# An antibody Fv against the LytTR domain of LytT

The target is the HTH LytTR-type domain of the sensory transduction protein LytT from Bacillus anthracis: LALPIEESIVLVNIEDIVYVGLVDGKVTVKTVRETYVTHDTLVILEKKLPQASFMRVHRSFIANINHITEIQPWFNSTYNLIMKEGSKVPVSRTYAKELKKLLRI

The starting binder is an antibody Fv: VH: QVQLVQSGAEVKKPGASVKVSCKGSGYTSTSPWIHWVRQAPGQRLEWIGEIYAKSGHTYYNQKFKGRVTLTVDISASTAYMELSSLRSEDTAVYYCARRTSIGGEGQVIAVWGQGTLVTVSS VL: DVVMTQSPLSLPVTPGEPASISCRSSQSLDEDYGFAALNWYLQKPGQSPQLLIYGVSNRDSGVPDRFSGSGSGTDFTLKISRVEAEDVGVYYCMQARIDTATFGQGTKVEIK

Predicted complex (target, then binder):
Amino acid sequence: LALPIEESIVLVNIEDIVYVGLVDGKVTVKTVRETYVTHDTLVILEKKLPQASFMRVHRSFIANINHITEIQPWFNSTYNLIMKEGSKVPVSRTYAKELKKLLRI
Amino acid sequence: QVQLVQSGAEVKKPGASVKVSCKGSGYTSTSPWIHWVRQAPGQRLEWIGEIYAKSGHTYYNQKFKGRVTLTVDISASTAYMELSSLRSEDTAVYYCARRTSIGGEGQVIAVWGQGTLVTVSS
Amino acid sequence: DVVMTQSPLSLPVTPGEPASISCRSSQSLDEDYGFAALNWYLQKPGQSPQLLIYGVSNRDSGVPDRFSGSGSGTDFTLKISRVEAEDVGVYYCMQARIDTATFGQGTKVEIK
Repeated sequence: LALPIEESIVLVNIEDIVYVGLVDGKVTVKTVRETYVTHDTLVILEKKLPQASFMRVHRSFIANINHITEIQPWFNSTYNLIMKEGSKVPVSRTYAKELKKLLRI
Repeated sequence: QVQLVQSGAEVKKPGASVKVSCKGSGYTSTSPWIHWVRQAPGQRLEWIGEIYAKSGHTYYNQKFKGRVTLTVDISASTAYMELSSLRSEDTAVYYCARRTSIGGEGQVIAVWGQGTLVTVSS
Repeated sequence: DVVMTQSPLSLPVTPGEPASISCRSSQSLDEDYGFAALNWYLQKPGQSPQLLIYGVSNRDSGVPDRFSGSGSGTDFTLKISRVEAEDVGVYYCMQARIDTATFGQGTKVEIK
């Protein structure tokens, strides 16, 4: 995956990507080793990422399904995903049903 | 009984560091998330950050990012908070806290340590 | 950053009378990014905080039914239907997002 970062393009291994999200108002790509802030939008990144492995789970977050280790209930029929490297990714009510169907729960 | 027992009070000079320990006992329905909160004299509670004991993953309040380090020693059932470059305004009681599951709803901070007074004075 | 604002900051009460504490957030806690939970804590004199209400309106185990929570969006309320002497202390609202938590200033409830 090619990510525009400041005045460079950084090549990131898609298999290492944990999530893409808005963190502190910036589009952030979290990998198992590093975190990148990119100029690409979530909409652009959603199109670039393989749909078989990445799912929008919140208006502000796209999760790598292969990195999910736990799904913890949160309030109002929402959830938090615990990812392999320990980060949390929120699941909004809108996306929860599709995610549960995908994970067969 | 789930209990969190913290290390004793400390007096430090400005510019020094402090490391507060938080030992857990009585594992039951508590989450592996350990939170740190402080309270300066007469002030509100202020969240410092949290650590996931299973992975060591951390989230920090931006106010403390760069000065605070959270760690866990799983074999000792002990979490640590280290705050560096101490200032007089860091004088506070520092609490560790853990989440507990409530009726399958979600996880909420419910188990608190007794607090550790850190005094920073010249 | 979500700012939590409580009112009043000081609440002297006569035993047996009702008390009401307001908590207002700078952003809606019903937002679809960084889901937040609204919780209430009591810190009695010389003690660590203790959970009273979680998820706006749910009492923690062992909390008397004279305590109730309500609200939505940006406006939340803790009510004590009949204040007892053991209820003195500082009450805090707290919002919890996925990666942050913020407390209100606290409301000191004391017997007058």

The site is built mostly from strands. It offers the aromatic pair W74 and F75, nonpolar surface at I82 and P90, and charges at E70 and K88. It also takes in H58, the loop residues R59 and S92, and the helical R93 and T94.

All structures and outcomes here are computational predictions, with no experimental measurement behind them. Residues are numbered sequentially along each chain, not by an antibody scheme. Binder residues are marked heavy-chain or light-chain, and the rest belong to the target. At the outset, the Fv cannot be placed on the target with confidence.

## CDR-H1, CDR-H3 and CDR-L1

Round 1 tries W to E at heavy-chain position 33, in CDR-H1. Compared with the starting design, this binder shows a slight loss of predicted affinity. A broad aromatic ring gives way to a carboxylate, but neither version docks reliably, so no contact accounts for the difference. The tryptophan stays.

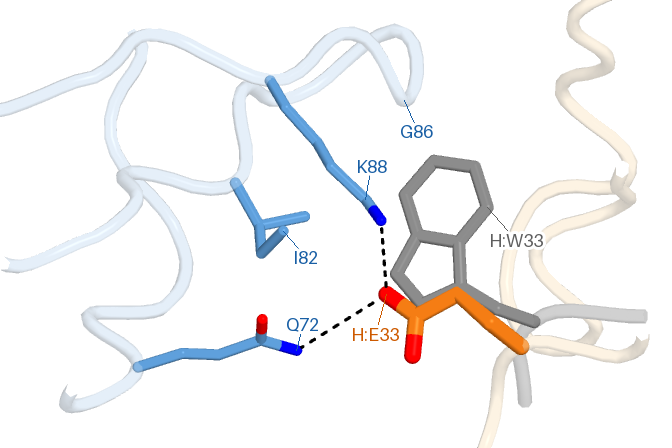
W to E at heavy-chain position 33, with the old side chain gray, the new one orange, and target Q72, I82, G86 and K88 blue. Only one of the repeated predictions is pictured each time, with dashes for its possible hydrogen bonds; the text counts only contacts that most of the models share.

Round 2 combines G to P at heavy-chain position 106, Q to P at heavy-chain position 107 and D to N at light-chain position 32. Introduced into the starting design, they produce a loss in modelled binding and are dropped. Consecutive prolines could restrict the shape of CDR-H3, but there is no dependable pose before or after, and their effect cannot be separated from that of the CDR-L1 edit.

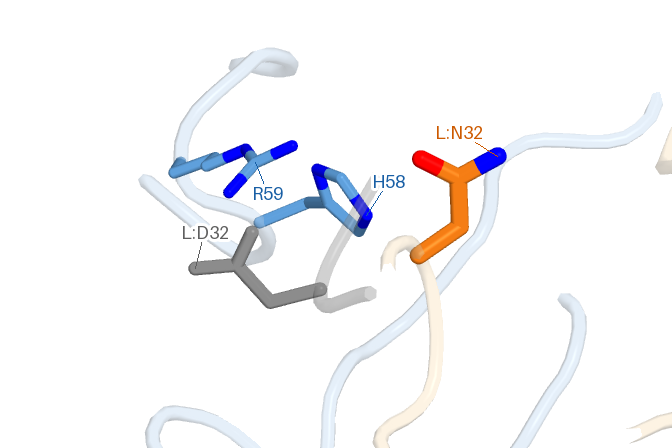
D to N at light-chain position 32, with target H58 and R59.

Round 3 makes A to Y at light-chain position 37, in CDR-L1, and the binder is expected to bind about as before. The complex now has a defined pose, with the tyrosine against target W74 and F75. Aromatic rings make reasonable neighbours, but the contact brings no net benefit, and the edit is not kept.

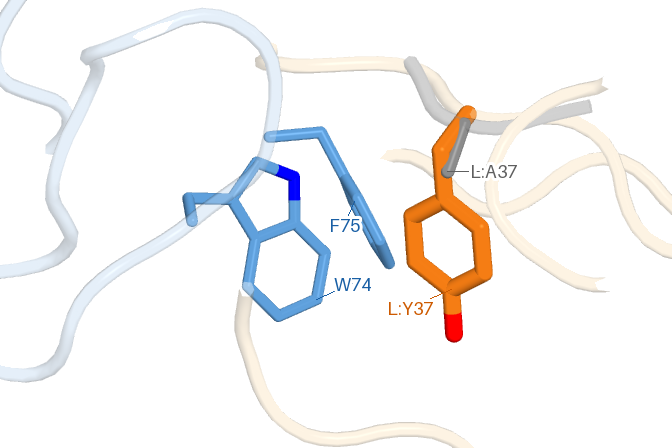
A to Y at light-chain position 37, with target W74 and F75.

Round 4 tests Y to D at light-chain position 33, and the prediction is a slight improvement over the starting design. Where the tyrosine had no assignable partner, the aspartate forms a salt bridge with target R59. That charge pairing plausibly helps locate CDR-L1 on a basic part of the site. This becomes the best design so far.

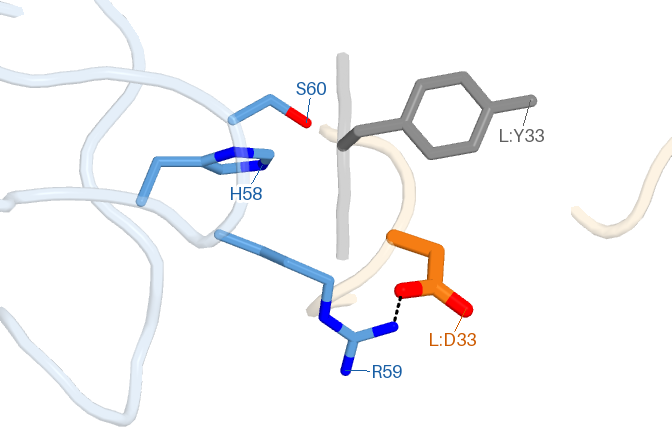
Y to D at light-chain position 33, with target H58, R59 and S60.

## CDR-H2 and target E70

Round 5, Y to R at heavy-chain position 52, is predicted to reduce affinity sharply. The tyrosine hydrogen-bonds to target E70 and rests on I82, whereas the arginine variant has no trustworthy pose. Arginine might seem a natural partner for a glutamate, but this spot probably needs the flat ring for I82 as well as a polar tip. The tyrosine is retained.

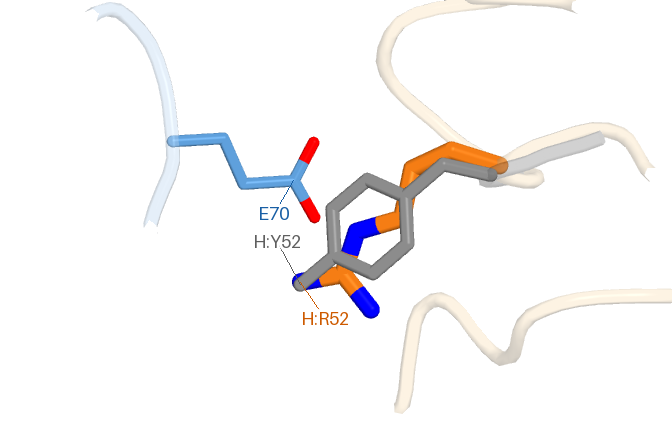
Y to R at heavy-chain position 52, with target E70 and the old binder laid onto the new pose.

Round 6 tries K to N at heavy-chain position 54. Relative to the best design so far, computed affinity falls. The lysine forms a salt bridge with target E70, and with asparagine the docking becomes uncertain. A shorter, neutral amide presumably cannot replace that charge pair, so the lysine stays.

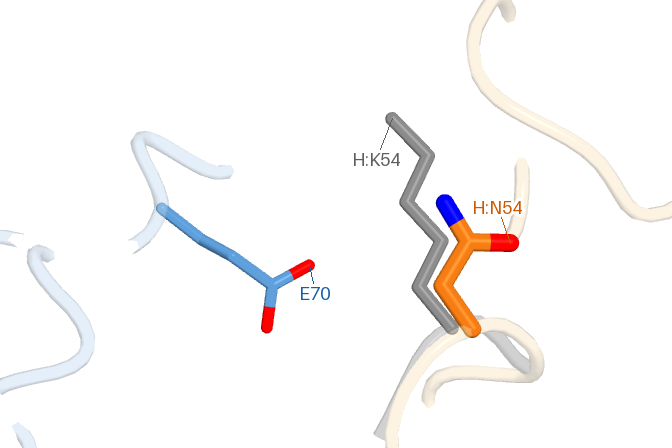
K to N at heavy-chain position 54, with target E70 and the old binder superposed on the new pose.

## The loops around target W74, K88 and P90

Round 7 brings together W to T at heavy-chain position 33, R to W at heavy-chain position 99 and D to Y at light-chain position 32. Added to the best design so far, they weaken predicted binding. Beforehand, heavy-chain W33 lies against target I82 and K88, heavy-chain R99 sits near the like charge of K88, and light-chain D32 grazes S92 and R93. Afterwards the Fv has no clear placement. Lost tryptophan packing may outweigh any relief of repulsion, though no single edit can be blamed. None is kept.

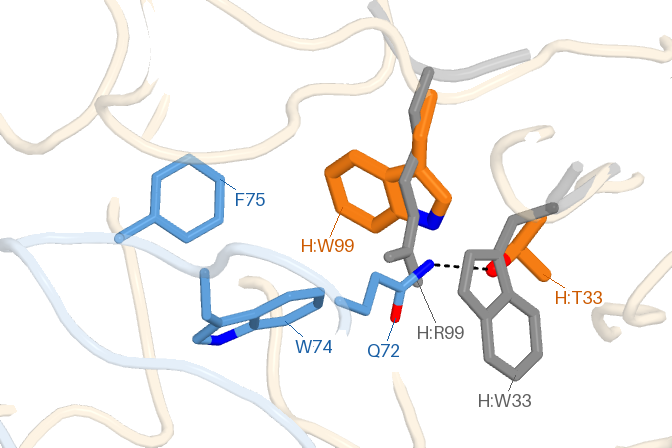
R to W at heavy-chain position 99 and W to T at heavy-chain position 33, with target Q72, W74 and F75 and the old binder laid onto the new pose.

Round 8 makes W to H at heavy-chain position 33, D to F at light-chain position 32 and F to I at light-chain position 35. The Fv is modelled as binding about as readily as before. The histidine trades packing against target I82 and K88 for a hydrogen bond to Q72. Light-chain F32 makes a backbone hydrogen bond to H58, while light-chain I35 preserves the backbone bond to W74 and the contact with P90, and also reaches T78.

Elsewhere, heavy-chain R99 meets W74 and the backbone of light-chain E31 bonds to R59. Against that, light-chain D33 loses its salt bridge, light-chain A96 leaves W74, and light-chain D1 approaches the like charge of target D24. Gains and losses appear to cancel, and the edits are not carried forward.

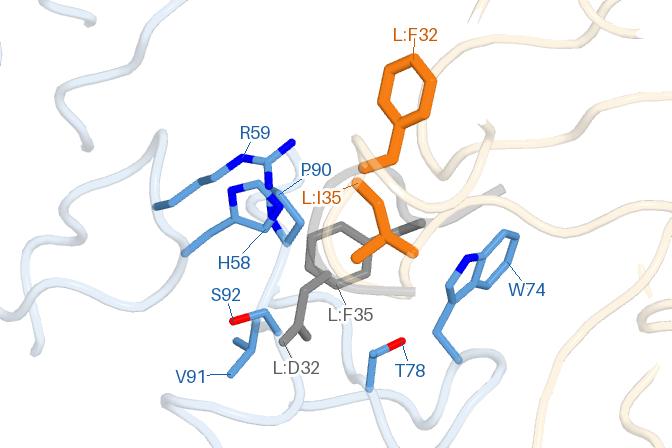
F to I at light-chain position 35 and D to F at light-chain position 32, with target residues including H58, W74, T78 and P90.

Round 9 tests D to P at light-chain position 32, and the prediction is a steep decline from the best design so far. The aspartate only brushes target S92 and R93, so its contacts hardly explain why the pose becomes unreliable. Proline restricts the backbone and removes an amide hydrogen, which may distort CDR-L1 beside light-chain D33. The edit is discarded.

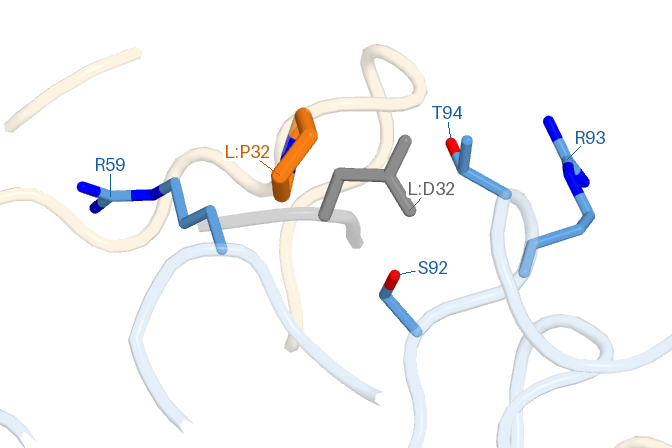
D to P at light-chain position 32, with target R59, S92, R93 and T94.

Round 10, Y to Q at heavy-chain position 59 in CDR-H2, is computed to lower affinity. The tyrosine both lies along target K88 and hydrogen-bonds to its backbone, and without it no convincing pose emerges. Glutamine can form hydrogen bonds, but probably lacks the reach and flat surface to do both jobs. The tyrosine remains.

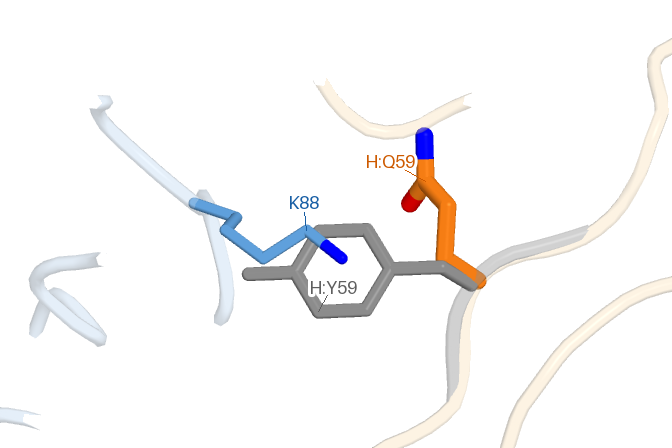
Y to Q at heavy-chain position 59, with target K88 and the old binder overlaid on the new pose.

Round 11 combines Y to R at heavy-chain position 52, G to V at heavy-chain position 104 and F to Y at light-chain position 35. Against the best design so far, this binder shows a large loss of predicted affinity. Before the edits, heavy-chain Y52 engages target E70 and I82, heavy-chain G104 skims P73, and light-chain F35 contacts W74 and P90. After them, the pose is unresolved. The arginine was very costly alone and could suffice here, so we learn little about the other two. All three are dropped.

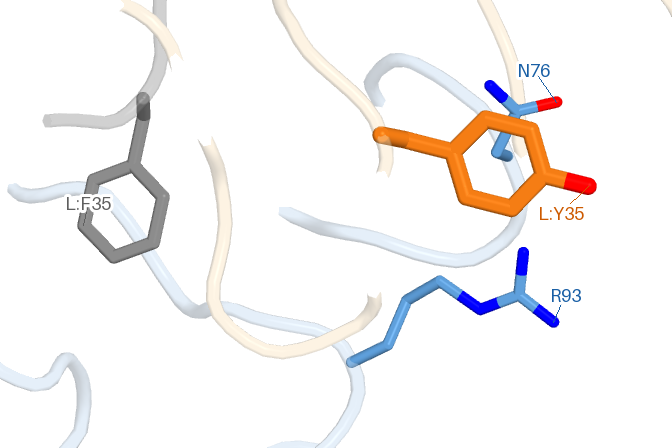
F to Y at light-chain position 35, with target N76 and R93 and the old binder laid onto the new pose.

## CDR-L3 and CDR-H3 beside target W74

Round 12 introduces I to P at light-chain position 98, in CDR-L3, and produces a slight gain in modelled binding. The isoleucine touches target N80, K88, V89 and P90. The proline sits against W74 and N80 and keeps the backbone hydrogen bond to K88. Light-chain G34 also gains a backbone bond to N76, while light-chain A96 loses contact with W74. Proline rings often lie well against tryptophan, and this one may also steady the loop. The edit joins the best design so far.

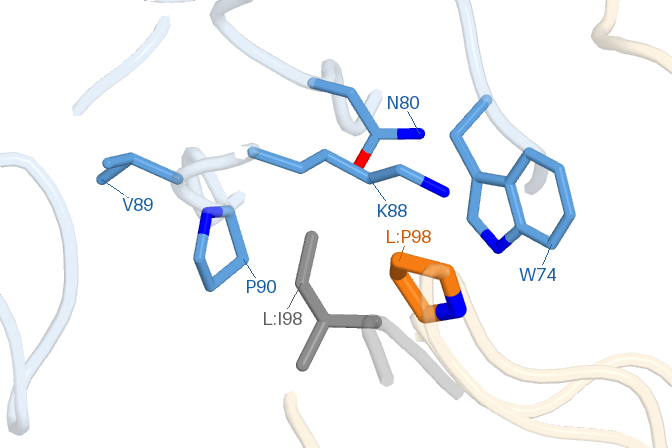
I to P at light-chain position 98, with target W74, N80, K88, V89 and P90.

Round 13 makes Q to T at heavy-chain position 107, and the Fv is now expected to bind far less readily. The glutamine makes only glancing contact with target Q72 through F75, yet the threonine variant cannot be placed reliably. The contacts do not explain so large an effect, though a beta-branched residue might disturb CDR-H3. The glutamine stays.

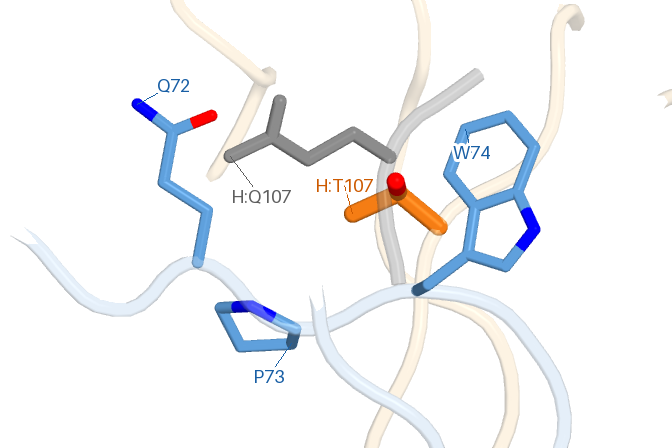
Q to T at heavy-chain position 107, with target Q72, P73 and W74.

## CDR-H2 and CDR-L1 together

Round 14 tests H to Y at heavy-chain position 57, F to L at light-chain position 35 and A to V at light-chain position 37. The prediction is a large improvement over the best design so far. Heavy-chain Y57 covers target G86 and S87, as the histidine did, and light-chain V37 meets F75, as the alanine did. Light-chain L35 keeps the backbone bond to W74 and the contacts with T78, P90 and S92, but gives up the ring's packing against H58, W74 and V91.

The new bonds appear at unedited positions. Light-chain D32 hydrogen-bonds to target H58, and light-chain D33 bonds to S92 and pairs backbone to backbone with R93. A smaller leucine and a fuller valine may let CDR-L1 seat more closely, but the credit belongs to the three edits as a set. All are carried forward.

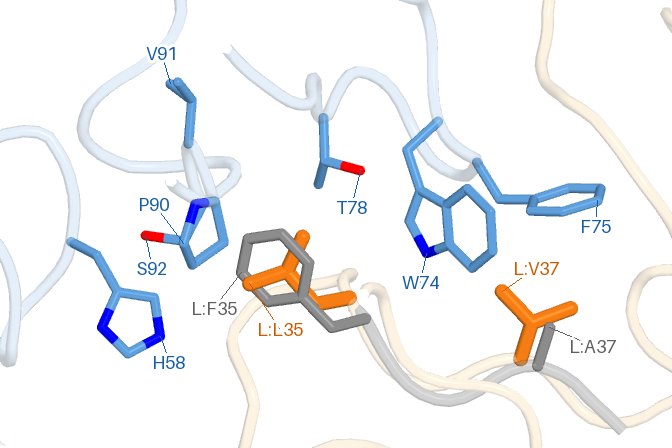
F to L at light-chain position 35 and A to V at light-chain position 37, with target residues including W74, F75, T78, P90 and S92.

Round 15 combines Y to T at heavy-chain position 57, Y to E at heavy-chain position 59 and E to V at light-chain position 31. For the complex, this is a change predicted to reduce affinity severely. The two tyrosines had covered target G86, S87 and K88, and the backbone of light-chain E31 had bonded to R59. The variant has no well-defined pose. Removing both rings is a plausible cause, even with a glutamate available to K88, but the light-chain edit may contribute. The set is rejected.

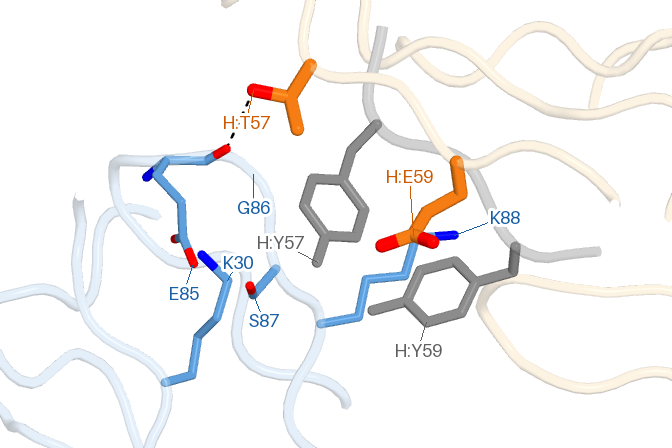
Y to T at heavy-chain position 57 and Y to E at heavy-chain position 59, with target K30, E85, G86, S87 and K88.

## The whole interface

The best design overall comes from round 14: VH: QVQLVQSGAEVKKPGASVKVSCKGSGYTSTSPWIHWVRQAPGQRLEWIGEIYAKSGYTYYNQKFKGRVTLTVDISASTAYMELSSLRSEDTAVYYCARRTSIGGEGQVIAVWGQGTLVTVSS VL: DVVMTQSPLSLPVTPGEPASISCRSSQSLDEDDGLAVLNWYLQKPGQSPQLLIYGVSNRDSGVPDRFSGSGSGTDFTLKISRVEAEDVGVYYCMQARPDTATFGQGTKVEIK

It differs from the start at heavy-chain Y57 and light-chain D33, L35, V37 and P98. It is predicted to bind far better, with moderate confidence in the modelled interface.

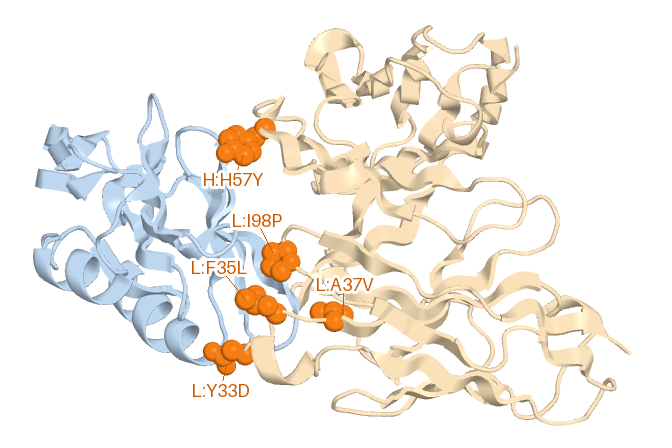
The final complex, with the target pale blue, the binder pale orange and the side chains that differ from the start as orange spheres.

On the heavy chain, the predictions favor aromatic rings over the target's strands, supported by complementary charges. Single edits argue for heavy-chain Y52 against E70 and I82, heavy-chain K54 paired with E70, and heavy-chain Y59 along K88. In the final model, heavy-chain W33 also covers I82 and K88, heavy-chain E50 forms a salt bridge with K88, and heavy-chain Y57 lies over G86 and S87.

On the light chain, they favor a small acidic residue at position 33, which ends up hydrogen-bonded to target S92, R93 and T94 instead of its earlier partner R59. They also favor compact nonpolar side chains around W74, F75 and P90: light-chain P98, along with light-chain L35 and V37, the latter two supported only in combination with heavy-chain Y57.

The predictions disfavor replacing the CDR-H2 tyrosines with charged or smaller polar residues, or removing the charge of heavy-chain K54. They also disfavor proline at light-chain position 32 and threonine at heavy-chain position 107, where residues making little contact may still matter for the shape of their loops.